Engineer: The target is a bacterial protein of the SWIM zinc finger family, or possibly one domain of it, with this sequence: MDLMTFIGKSSEANIGKAIREFSFRPPRVEIVEERENLVKAYVSTSEGGNFAVMLSEDTASCGCRDNFQKGEICKHILVLVFHLIKERNP

The starting binder is an antibody Fv: VH: QVQLQQSGPGLVKPSQTLSLTCGISGDSNTNNDAYLNWLRQSPSRGLEWLGRTDLDDSEPNDYAVSMKSRITINPDTSRNQFSLQLNSVTPEDTAVYYCARLTPVFGEPDNSLEIVWGRGTLVTVSS VL: QSVLTQPPSASGTPGQRVTISCSGSSSKIGKINVNWYQQVPGKPPKLLIYYNFRRPSGVSDRFSGSKSGTSASLAISGLQSEDEADYYCEAFDSSVDGVVFGGGTKLTVL

Where does it sit?

Analyst: Across a strand surface that includes K40, Y42, A52 and S61, and a neighboring helix bearing R65, F68 and Q69. Binder residues carry VH or VL, while bare names are the target's, and numbering runs sequentially along each chain. Every structure and binding outcome here is computed, not measured.

Engineer: Would VH L113Y bind better or worse than the start?

Analyst: Worse, by prediction. This CDR-H3 leucine has no steady target contact. Tyrosine reaches F68, but VH Y35 and VH P104 lose their hold on that ring, so it may be displacing useful neighbors. The start remains the working design.

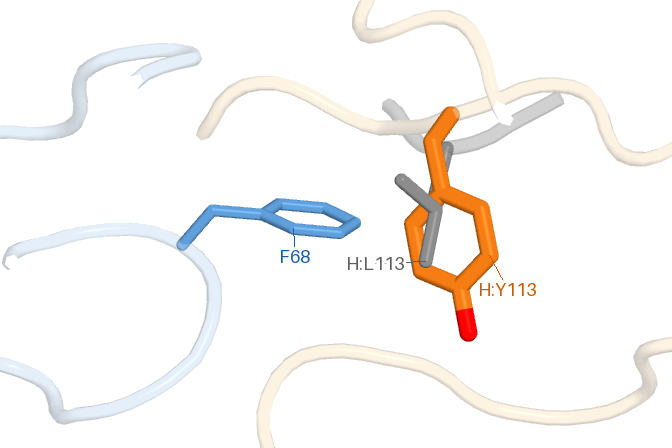
VH L113Y beside target F68, with the old side chain gray, the new one orange and target residues blue. Here and below, any dashes link polar atoms that lie close in one sampled model; a bond that most other predictions lack is treated as absent in the text.

Engineer: What is the expected effect of VL N33D/Y51I?

Analyst: It is expected to diminish binding greatly. VL N33 in CDR-L1 hydrogen-bonds to the backbone from N67 to Q69, and VL Y51 in CDR-L2 rests on F68. The mutant has no reliable modeled placement, and the two swaps cannot be judged separately.

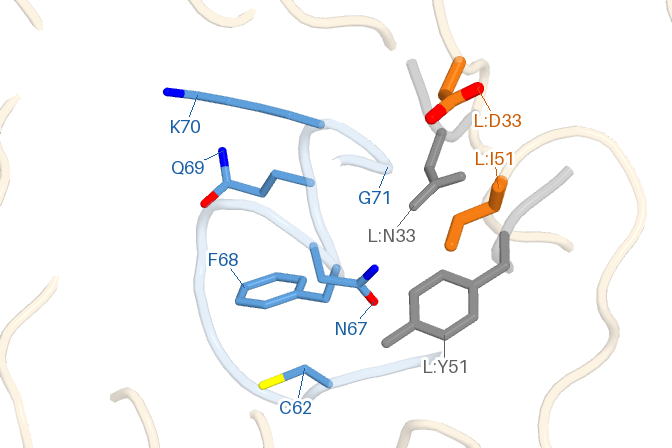
VL N33D/Y51I laid onto the earlier pose, near target N67, F68 and Q69.

Engineer: Summarize the consequence of VH N111G.

Analyst: Sharply reduced predicted binding. This CDR-H3 asparagine hydrogen-bonds to the A52 backbone, lies against M54 and S61, and bonds to S61 through its own backbone. With glycine, no convincing complex emerges, perhaps because the loop loses an anchor and gains flexibility.

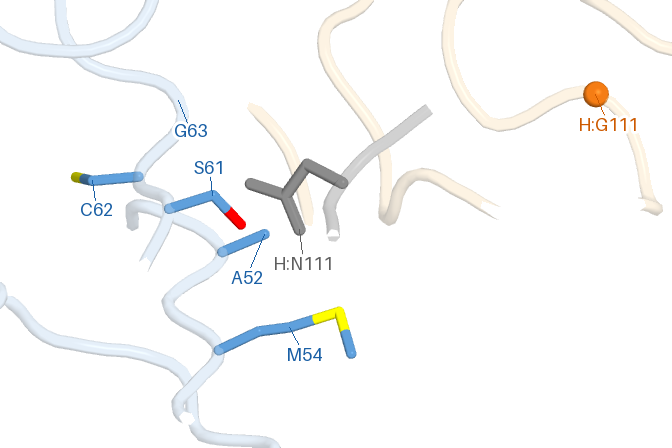
VH N111G laid onto the earlier pose, near target A52, M54 and S61.

Engineer: Is VH N111A better or worse than the working design?

Analyst: It is modeled as worse. Alanine keeps the backbone bond to S61 and touches C62, but cannot make the side-chain bond to A52, which suggests the amide matters. The asparagine stays.

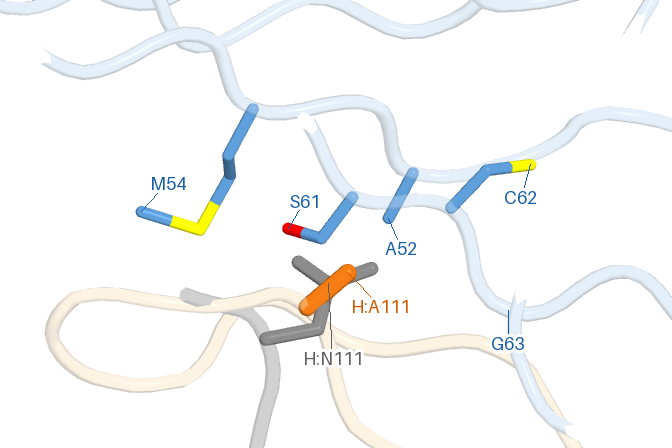
VH N111A with target A52, S61 and C62.

Engineer: What should VH R52P/D56G do?

Analyst: It is expected to weaken binding substantially. In CDR-H2, proline removes VH R52's like charge near R65, but also its hydrogen bond to Q69. VH D56 only grazes G49, and glycine loses even that. The salt bridge from VH E59 to R65 disappears too, so the pair may distort the loop.

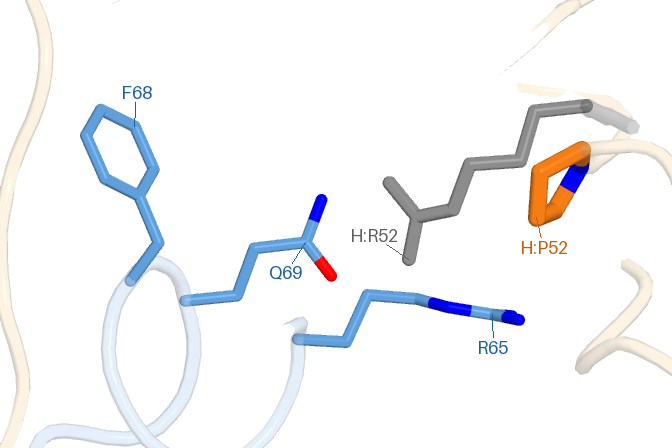
VH R52P with target R65, F68 and Q69.

Engineer: And the consequence of VH D33N?

Analyst: Enhanced binding is predicted. The CDR-H1 aspartate simply leans on F51. Asparagine keeps that, reaches G49 and hydrogen-bonds to the N50 backbone through both side chain and backbone, while VH N32 gains a bond to Y42. A neutral amide can donate hydrogen bonds that aspartate cannot, and may settle more easily against this loop. This becomes the working design.

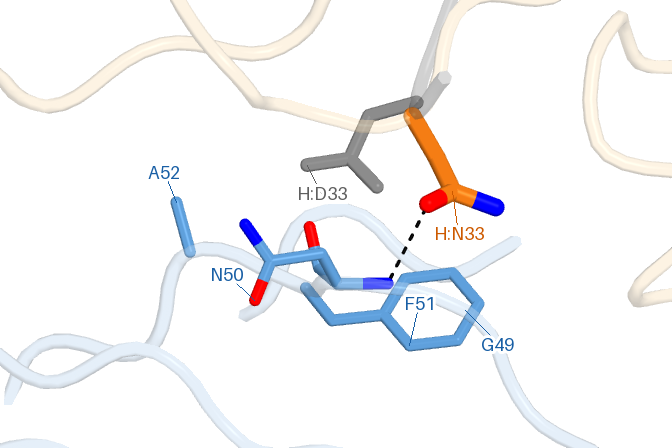
VH D33N with target G49, N50 and F51.

Engineer: On that background, is VH N111A better or worse?

Analyst: Far worse, in the prediction. Alanine again loses the A52 bond, and the new CDR-H1 bonds to N50 and Y42 vanish as well. The two loops seem to depend on each other for positioning.

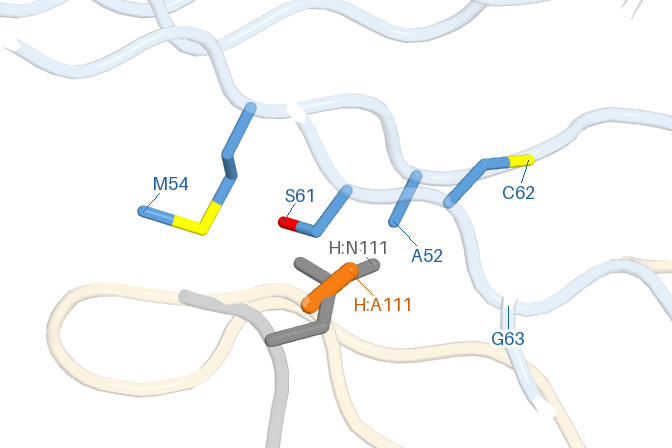
VH N111A with target A52, M54 and S61.

Engineer: What effect is expected from VH N31K/Y35F?

Analyst: Diminished binding is expected. Both sit in CDR-H1. Lysine keeps the backbone bond to N50 and adds a salt bridge to E30. Phenylalanine lies along G63 to R65 and F68, but lacks the hydroxyl that bonds to the G63 and R65 backbone. That loss may outweigh the salt bridge, though neither swap appears alone.

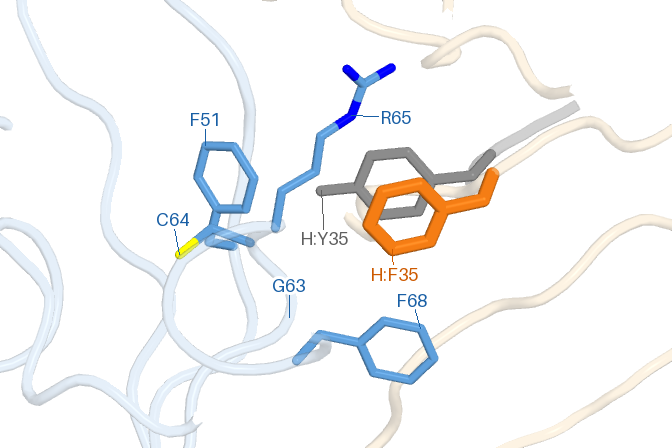
VH Y35F with target G63, R65 and F68.

Engineer: Sum up VL N33L.

Analyst: Stronger predicted binding, and it becomes the working design. Asparagine's bonds to the N67 and F68 backbone give way to glancing contacts with N67, F68, Q69 and G71, and VH N33 loses its side-chain bond to N50. The contacts don't explain the gain.

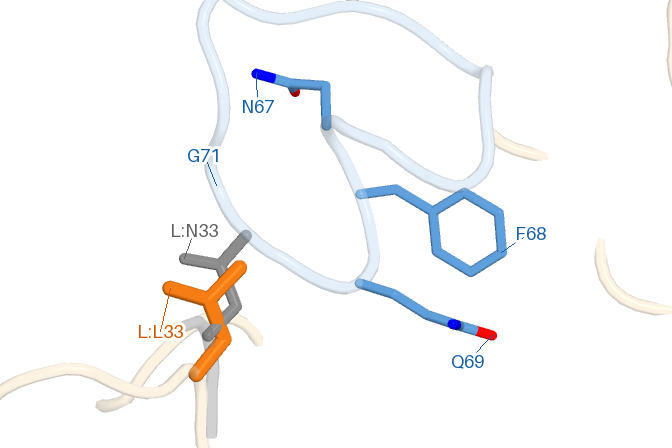
VL N33L with target N67, F68, Q69 and G71.

Engineer: Does VH N111Q with VL L33Q come out better or worse?

Analyst: Much worse, as modeled. The VH glutamine still bonds to the A52 backbone and adds G63, but leaves M54, while VH E108 stops pressing on L38 and K40. The VL glutamine only brushes F68. The longer amide may shift CDR-H3, but either swap could be responsible.

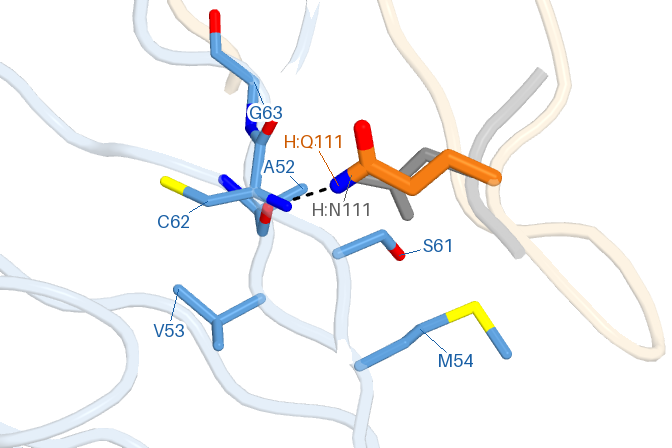
VH N111Q with target A52, M54 and G63.

Engineer: What do you expect of VH N33F?

Analyst: It is predicted to lessen binding. Phenylalanine keeps the N50 backbone bond and the F51 contact, adding no partner. Elsewhere, VH Y35 and VH D62 lose packing against R65, and VH D110 loses its bond to T59. The bulky ring may nudge the interface out of place.

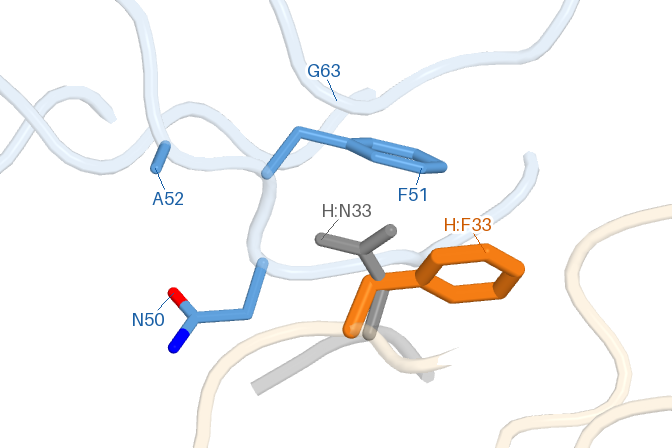
VH N33F with target N50 and F51.

Engineer: What follows from VH N33E with VL F92K?

Analyst: Greatly reduced binding is predicted, and the binder shifts position. Glutamate leaves N50 and F51 and just skims R65. In CDR-L3, lysine gives up the ring's contact with Q69 and K70, and scarcely reaches F68. Either new charge could be unwelcome, the lysine perhaps because K70 is also positive.

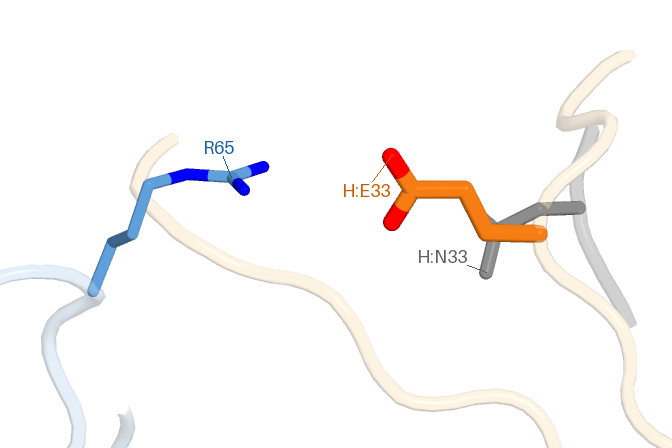
VH N33E near target R65, with the old binder laid onto the new pose.

Engineer: Better or worse with VH N33D/F106A?

Analyst: Far worse by prediction, with no dependable placement. One swap undoes the earlier gain beside N50 and F51. The other removes a CDR-H3 ring nestled among V32, K40, A41, Y42, A52 and M54. Since the start holds a pose with that aspartate, losing the ring is the likelier cause.

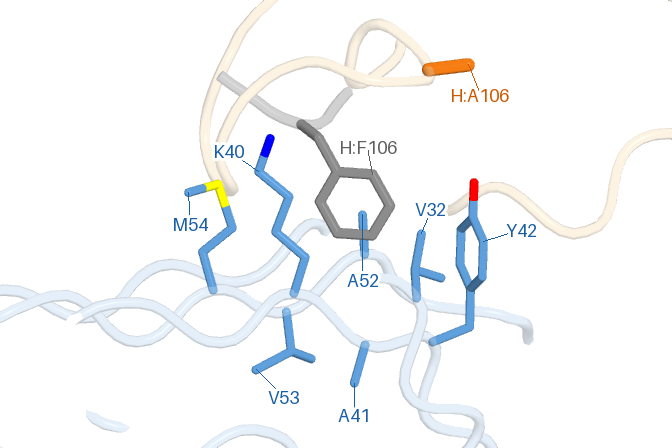
VH F106A laid onto the earlier pose, near target V32, K40, Y42 and M54.

Engineer: What is the expected effect of VH P104Y?

Analyst: Essentially none is expected. Tyrosine covers G63 and F68 just as the CDR-H3 proline does. VL L33 gains contact with F68 while VH L102 loses it, and VH N33 loses its backbone bond to N50. The changes may offset each other, and the proline stays.

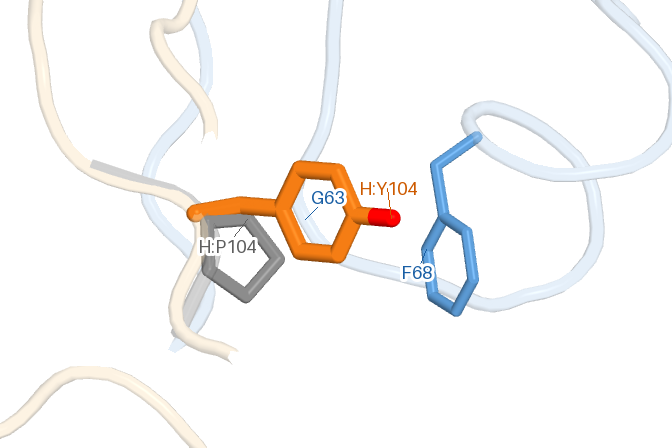
VH P104Y with target G63 and F68.

Engineer: Summarize VL I32T/F92W.

Analyst: Enhanced binding, as computed. The CDR-L1 isoleucine has no steady contact, whereas threonine lightly meets Q69 and K70. Tryptophan rests on those same residues with a broader ring than phenylalanine's. Q69 gains hydrogen bonds from VL E90 and the VL L33 backbone, and VH L113 reaches F68. The pair appears to seat the helix more snugly, and both swaps enter the working design.

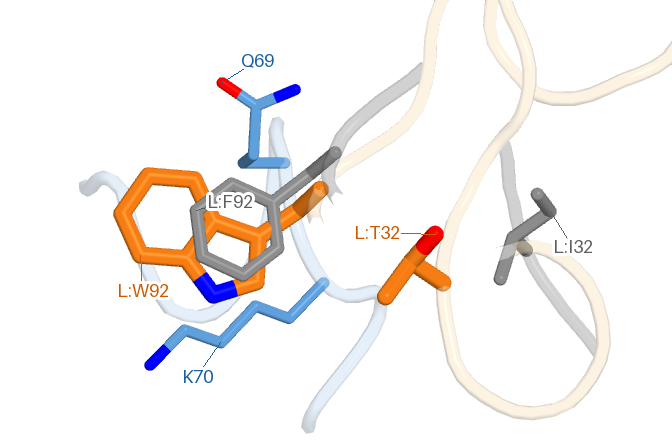
VL I32T/F92W with target Q69 and K70.

Engineer: Would VH Y35I/G107R bind better or worse?

Analyst: Much worse is the prediction, and no credible pose forms. Isoleucine cannot reproduce the tyrosine's bond to the G63 backbone and lacks its ring against F68. Arginine replaces a CDR-H3 glycine that grazes K40 and M54, bringing bulk and positive charge near a lysine. Either could be the cause.

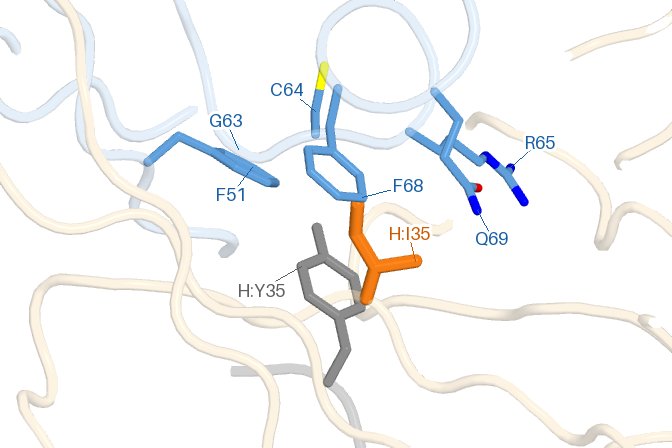
VH Y35I laid onto the earlier pose, near target G63, R65 and F68.

Engineer: Which design is best overall?

Analyst: The one with VH D33N and VL I32T/N33L/F92W. It is predicted to bind far better than the start, with a confidently modeled interface. Its sequence is: VH: QVQLQQSGPGLVKPSQTLSLTCGISGDSNTNNNAYLNWLRQSPSRGLEWLGRTDLDDSEPNDYAVSMKSRITINPDTSRNQFSLQLNSVTPEDTAVYYCARLTPVFGEPDNSLEIVWGRGTLVTVSS VL: QSVLTQPPSASGTPGQRVTISCSGSSSKIGKTLVNWYQQVPGKPPKLLIYYNFRRPSGVSDRFSGSKSGTSASLAISGLQSEDEADYYCEAWDSSVDGVVFGGGTKLTVL

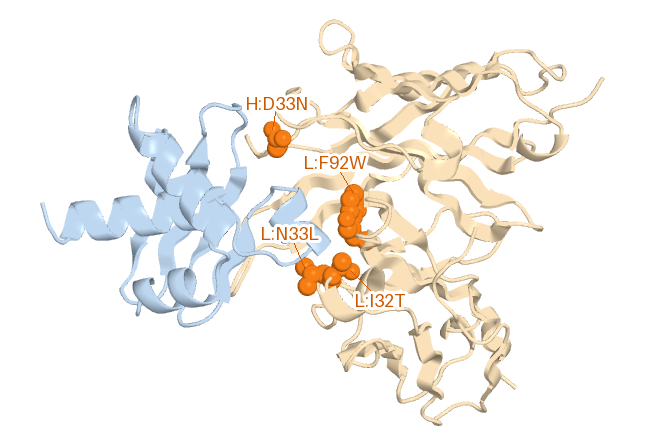
The final complex, with the target pale blue, the binder pale orange and side chains that differ from the start as orange spheres.

Engineer: So what does this target want from a binder?

Analyst: On the strands, the predictions favor asparagine at VH 111 to grip the A52 backbone, and an aromatic ring at VH 106 in the patch around Y42 and M54. Beside N50 and F51, they favor a small neutral amide at VH 33.

At the helix, they favor nonpolar surface around F68, from VH L102, VH L113, VL L33, VL Y51 and either proline or tyrosine at VH 104. VH Y35 adds both a ring and a hydroxyl for the G63 backbone. Q69 takes hydrogen bonds from VH R52 and VL E90, and VL W92 covers Q69 and K70, though its benefit shows only together with VL T32. Acidic side chains meet the target's basic ones throughout: VH E59 and VH D62 at R65, and VH E108 at R35 and K40.

The predictions disfavor shrinking VH N111, putting an acid or a bulky ring at VH 33, and crowding F68 with tyrosine at VH 113. Replacing VH Y35, VH R52, VH F106 or VL Y51 also looks risky, although those swaps appear only in pairs.